The target is the YtkA-like domain-containing protein from Anaerolineae.

Target sequence: MRVKKSTGWRLGFVATLLLSLGLVTACRSAETEAQPLPEIQTELLVRAPDGPLPVNKSIEVRSRTDASAGVSHVDLYVTLPDNQEVLVRSDAAAFQQKSFTASQTFTPKQVGHYIIKVVGYNLQGKSYSSNAIGFDVQVPPS

Starting nanobody, numbered sequentially along its chain: QVQLQESGGGLVQPGGSLRLSCAASGTAPFKFMSGWYRQAPGKERELVASINQDGKTNYAESVEGRFTISRDNVKNTLYLQMNSLKPEDTAMYYCRDFSRNSWGQGTQVTVSS

The two are predicted to dock like this:
């Protein structure tokens, strides 16, 4: 009669199952609670420069947009030294992307003070303006 | 200041085709991001196709392979070619020039047998 002695190992097997349940619970906890995405949020991934930037040299502006319904595109806006705000370019995410990191460039053609921001759009047409960064542009010193 | 006028909507049978046009007047229309939205009764307006300054296009999954957005910068016109139309495509269709924050008045597309 060997089968009844293997019943005694049930407590060890149950303890193993409890440890396995603990791991499953921890894994389920990690899997069951995804961080909610905002309806739309855009932030710059660049910092204000320590000093003036050279005129006629390309500047890279990186940003991240998150949107629960999906990211449509991002618009790079630049406020020129005459205080005119202009759209420089628009760049689309893939329709399935809910988080989009963009790299957008522009080349300042005037000396003076500039402000940049990025506006992100979701697939429903809602928008969010990033923080703004100001900087000066000068002719490089000789 | 850009004014947008959609045309080309109508009643069509399932499997049919329509070409929507969006004529623009004003300064520098469709220079950057522009697109077509649709709104079905009781639903939120949704982007279905977009095109940017480089001519890069993007499509909602529900229309990819069936719809084609294009732009004619000489005629200042945005197009949406809609093929293999389904009843689910029934909606008011709007064009948008994002940089001008401009919308057209819409053109109705009805797909019904």
């Amino acid at each position: 009669m060997r089968v009844k002695k293997s019943t005694g190992w049930r407590l060890g097997f149950v303890a193993t199952l409890l440890l396995s349940l603990g791991l499953v619970t921890a894994c389920r906890s990690a899997e069951t609670e995804a961080q909610p995405l905002p309806e739309i949020q855009t932030e710059l991934l660049v910092r204000a420069p320590d000093g003036p930037l050279p005129v006629n040299k390309s500047i890279e502006v990186r940003s991240r947009t998150d949107a629960s319904a999906g990211v449509s595109h991002v618009d790079l806006y630049v406020t020129l030294p005459d205080n005119q705000e202009v759209l420089v370019r628009s760049d689309a995410a893939a329709f399935q992307q809910k988080s989009f990191t963009a790299s957008q460039t522009f080349t300042p053609k005037q000396v003076g003070h500039y402000i940049i921001k990025v506006v992100g759009y979701n697939l429903q047409g809602k928008s969010y303006s990033s923080n703004a960064i100001g900087f000066d542009v000068q002719v490089p010193p000789s | 200041q850009v004014q947008l006028q959609e045309s080309g909507g109508g009643l069509v049978q399932p499997g049919g085709s329509l070409r929507l046009s969006c004529a623009a007047s004003g300064t520098a229309p469709f220079k950057f991001m522009s697109g077509w939205y649709r709104q079905a009764p009781g639903k939120e307006r949704e982007l279905v196709a977009s095109i940017n300054q480089d001519g890069k296009t993007n499509y909602a999954e529900s229309v990819e392979g069936r719809f084609t957005i294009s732009r004619d910068n000489v005629k200042n016109t945005l197009y949406l070619q809609m093929n293999s139309l389904k009843p689910e495509d029934t909606a008011m269709y709007y064009c948008r020039d994002f940089s001008r924050n401009s919308w057209g008045q819409g053109t109705q597309v009805t797909v019904s047998s």

Every structure and outcome here comes from computation, and none has been measured in an assay.

We begin with three replacements in the binder: F to L at position 32, N to L at 52 and F to P at 98. F32 rests on target L87, V88 and R89, N52 hydrogen-bonds to the target's S90 backbone, and F98 lies against target H73 and Y121. Once these are made, the predicted interaction is severely undermined. No reliable pose emerges, perhaps because two rings and a hydrogen bond go at once.

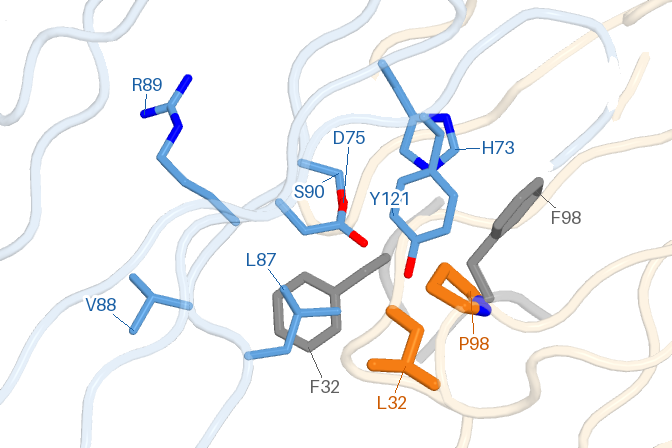
F to L at 32 and F to P at 98 near target H73, L87 and R89, with old side chains gray, new ones orange and target residues blue. Dashes in these pictures mark polar contacts in a single prediction; the discussion ignores those that don't recur across predictions.

Round two tries F to I at position 32, D to N at 54 and N to Y at 58. Besides F32's packing, this involves D54's salt bridge to target R89 and N58's contacts with target A93 and F95. The set greatly weakens predicted affinity. The binder cannot be placed with confidence, and losing the ring at 32 is again a suspect.

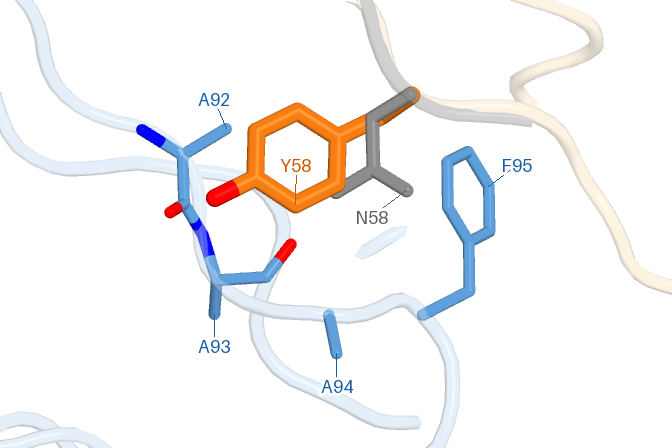
N to Y at 58, laid onto the parent's pose, near target A93 and F95.

Next come N to R at position 52 and Y to H at 59. N52 bonds to target S90, while Y59 only grazes target F95. Here's what the pair does: it sharply lowers predicted affinity. There is no dependable pose, possibly because arginine is too long to fit beside the target's strand.

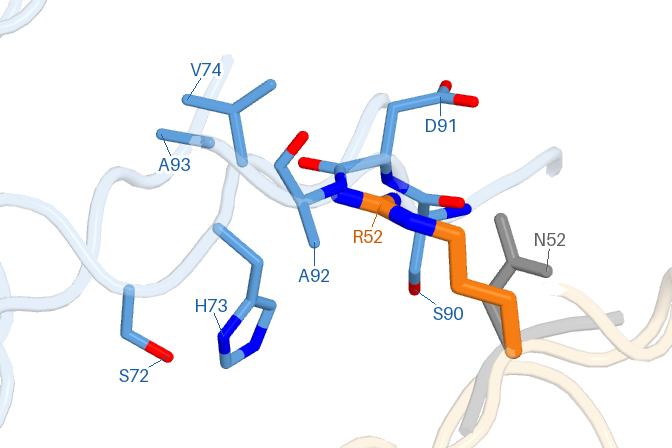
N to R at 52, laid onto the parent's pose, near target S90 and A92.

Now take F to Y at position 32, M to F at 33, Y to M at 59 and F to Y at 98. F32, Y59 and F98 sit as before, and M33 touches target H73 and S90 through A92. The predicted outcome is a large gain of affinity, and this becomes the parent sequence. Y32 adds a hydrogen bond to the target's L87 backbone, F33 packs against target H73, and Y98 shifts to target L87. These rings may suit the exposed strands well enough to offset lost contacts, including N52's hydrogen bond, though no single replacement can take the credit.

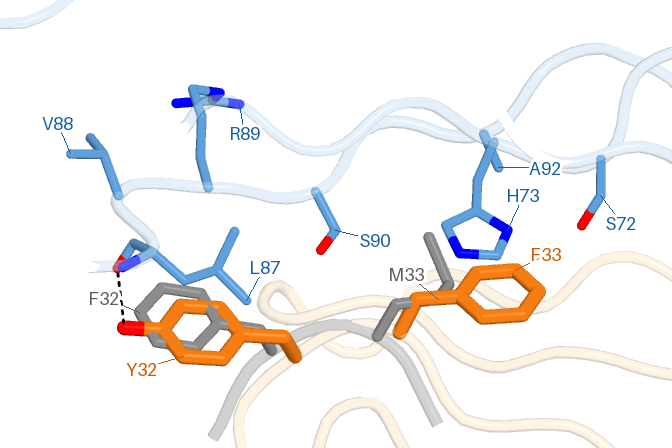
F to Y at 32 and M to F at 33, near target H73, L87 and R89.

Round five makes N to T at position 52, now without a steady partner, and Y to P at 98, which leans on target L87. Versus the parent sequence, this is predicted to bind better, and both are carried forward. T52 brushes target S90 and A92, P98 keeps the L87 contact, and Y32 gains target V88. Compact side chains may let the loops settle closer.

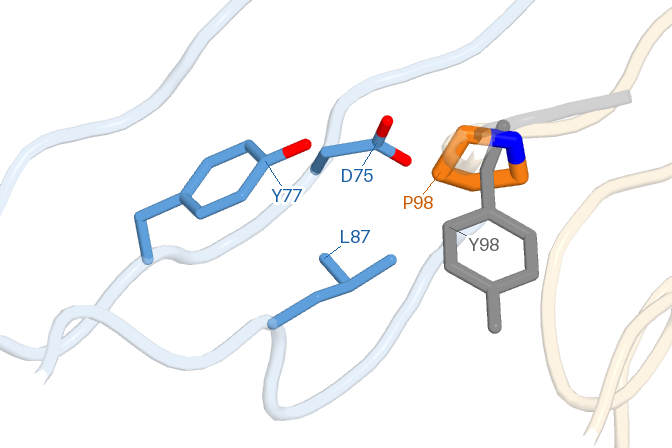
Y to P at 98, near target Y77 and L87.

We then try Y to F at position 32, T to D at 52, M to Y at 59 and R to H at 100. Y32 bonds to target L87, T52 and M59 touch the target lightly, and R100 has no regular partner. With these made, the modelled interaction is roughly preserved, and the parent sequence stays. F32 loses the hydrogen bond but still covers target L87 through R89, suggesting that the ring matters more than the hydroxyl.

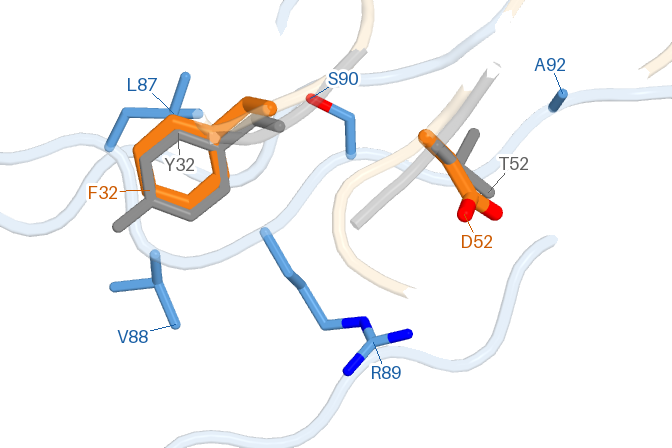
Y to F at 32 and T to D at 52, near target L87 through S90.

Round seven brings Y to V at position 32, Q to R at 53, K to R at 56 and N to D at 58. Y32, Q53 and N58 bond to the target backbone at L87, S90 and A93, respectively; K56 makes no lasting contact. The combination greatly weakens predicted affinity, and no trustworthy pose remains. Valine may cover too little of the strand, and R53 could be repelled by target R89.

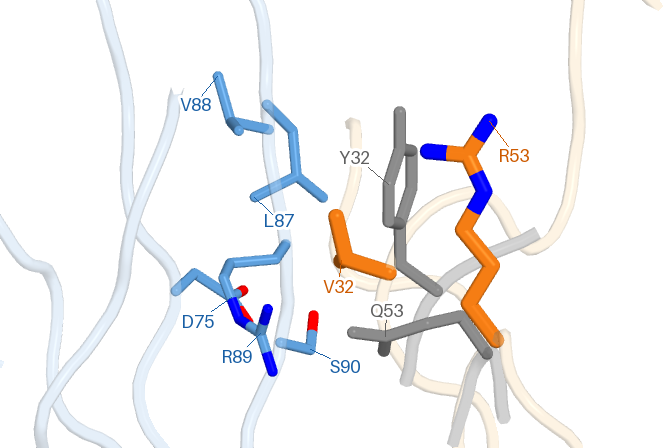
Y to V at 32 and Q to R at 53, laid onto the parent's pose, near target R89 and S90.

Consider Y to W at position 32, Q to W at 53, M to Y at 59 and R to T at 96. Y32 and Q53 hold those same bonds, while M59 and R96 skim target F95 and G125. This lowers predicted affinity steeply. W32 spreads onto target S90 but lacks the L87 bond, W53 keeps its S90 bond, and T96 loses touch. Binder F33 also loses a backbone hydrogen bond to target S90, so the bulky rings may be disturbing the fit along that strand.

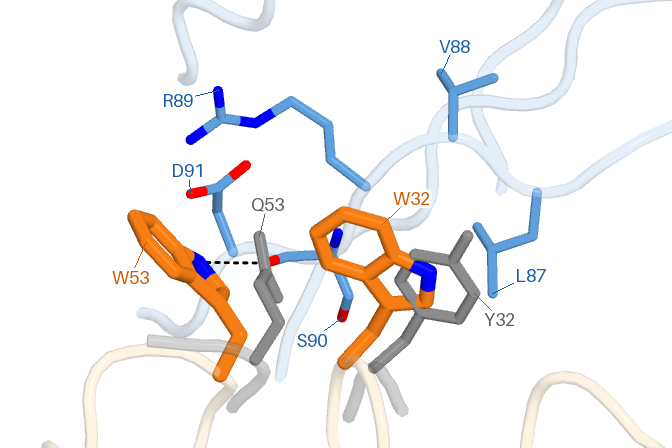
Y to W at 32 and Q to W at 53, near target L87 through D91.

Round nine combines G to D at position 55, N to V at 58 and P to Y at 98. G55 has no stable contact, N58 touches target A93 and F95, and P98 meets target L87. The predicted outcome is a gain of affinity, giving a new parent sequence. V58 gives up the A93 hydrogen bond but stays on F95, Y98 stays on L87, and D55 finds no partner. Binder T52 and Q53 gain packing on target S90 and R89. Valine may be a good nonpolar match for F95, though its effect is not isolated.

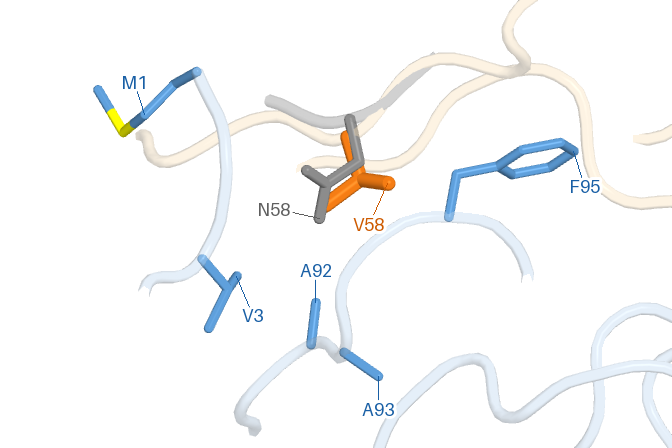
N to V at 58, near target A92, A93 and F95.

Next are Y to S at position 32, F to Y at 33, D to N at 55 and T to D at 57. Y32 covers target L87 through R89, F33 meets target H73 and S90, and the other two have no steady contacts. Versus the parent sequence, this is predicted to bind far worse. No credible pose is found, plausibly because serine cannot replace a ring's broad surface.

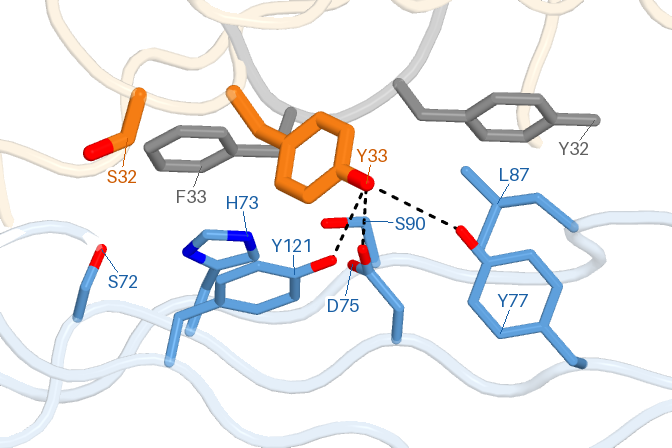
F to Y at 33 and Y to S at 32, near target H73, L87 and S90.

Round eleven makes Y to F at position 32, T to D at 52, V to K at 58 and M to Y at 59. The old residues touch target L87 through R89, S90 and, for the last two, F95. Once these are made, the predicted interaction is badly undermined. The binder adopts a different pose, with F32 on target L80 and V86, D52 paired with target R89, and K58 paired with target D91 but near R89's like charge. The other three replacements were tolerated in round six, which points toward the lysine, although the parent sequence has since changed.

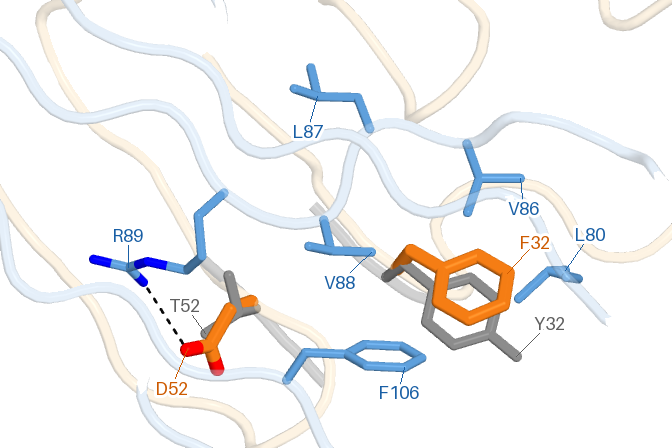
Y to F at 32 and T to D at 52, with the parent laid onto the new pose, near target L80, V86 and R89.

Now we try F to L at position 33 and T to M at 52, which pack on target H73 and S90, respectively. The pair greatly weakens predicted affinity and yields no convincing pose. Leucine may match H73 poorly, or methionine may crowd position 52, as leucine and arginine perhaps did.

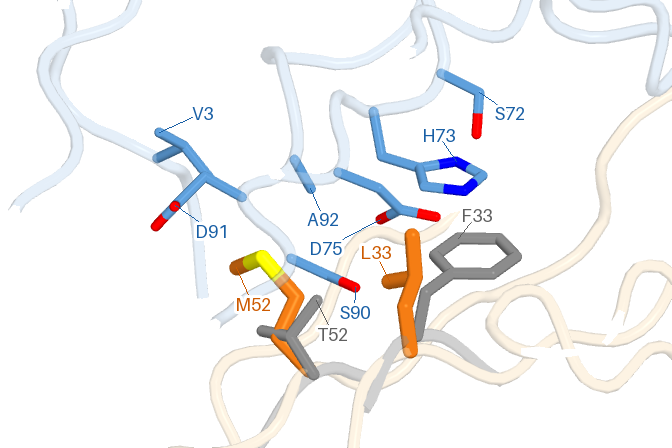
F to L at 33 and T to M at 52, laid onto the parent's pose, near target H73 and S90.

Round thirteen has Y to F at position 32, M to Y at 59 and Y to F at 98. Both tyrosines contact target L87, and M59 grazes target F95. This keeps predicted affinity about unchanged, and the parent sequence stands. Both phenylalanines retain the packing, and binder S99 gains a hydrogen bond to target D75. Neither hydroxyl appears essential.

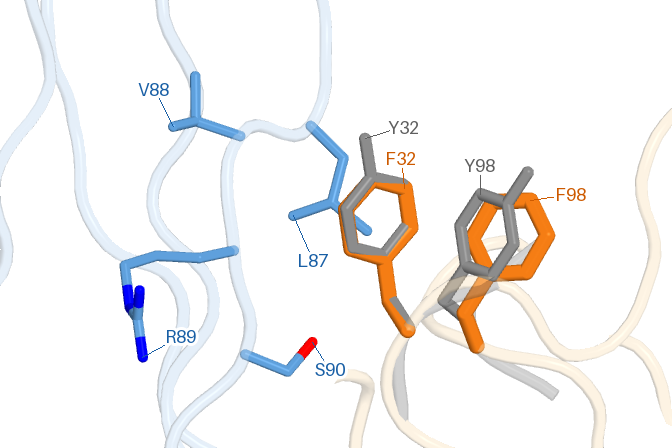
Y to F at 32 and 98, near target L87 through S90.

Then come Y to F at position 32, F to W at 33, T to V at 52 and V to P at 58. The old residues pack on target L87 through R89, H73, S90 and F95, in that order. The predicted outcome is a loss of affinity. W33 hydrogen-bonds to target H73 and P58 reaches target A92, but V52 only brushes the surface, and binder R96 loses a hydrogen bond to the target's G125 backbone. With gains and losses mixed, the contacts do not settle why.

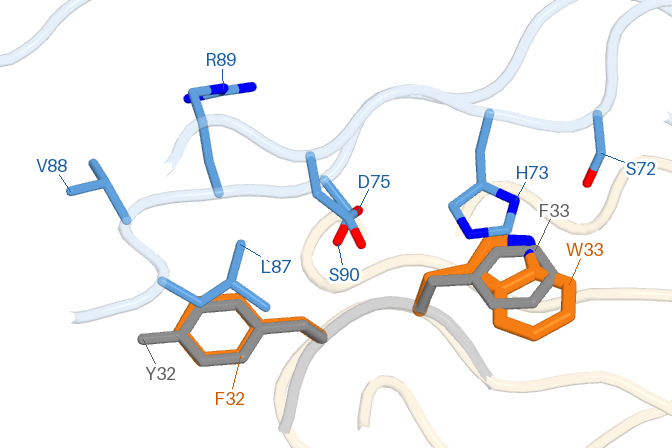
Y to F at 32 and F to W at 33, near target H73 and L87 through S90.

Round fifteen tries Y to E at position 32, F to D at 33 and Y to H at 98, all rings that rest on target L87 or H73. Versus the parent sequence, this is predicted to bind far worse. No well-defined pose survives, probably because acids are costly to bury where the rings packed.

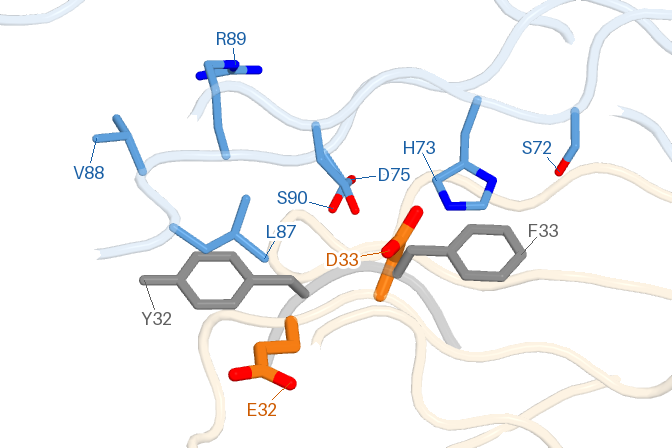
F to D at 33 and Y to E at 32, laid onto the parent's pose, near target H73, D75 and L87.

The best design overall comes from round nine and is predicted to bind far better than the start. It carries Y32, F33, T52, D55, V58, M59 and Y98.

Its sequence is: QVQLQESGGGLVQPGGSLRLSCAASGTAPFKYFSGWYRQAPGKERELVASITQDDKTVMAESVEGRFTISRDNVKNTLYLQMNSLKPEDTAMYYCRDYSRNSWGQGTQVTVSS

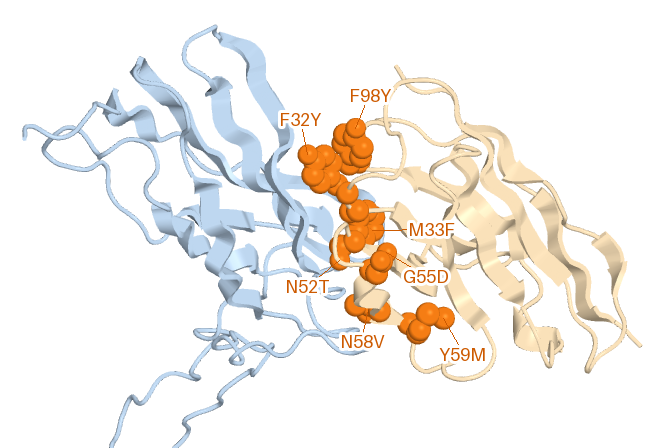
The final complex, with the target pale blue, the binder pale orange and side chains that differ from the start as orange spheres.

So what does this target want? The predictions favor Y or F at binder position 32, over target L87 through R89, and F at 33, against target H73. They favor a small residue such as T at 52 and Q at 53, both beside target S90, and nonpolar V at 58 on target F95. Position 98 can meet target L87 with Y, F or P, while 59 accepts M or Y. On the other side, the best design keeps binder E44, L47 and R96 against target Q124, L123 and G125, and binder A60 against target F95.

The predictions argue against losing the ring at 32, tryptophans at 32 and 53, long side chains at 52, acids at 32 and 33, and charge at 58. Because replacements always came in groups, each of these preferences remains an inference.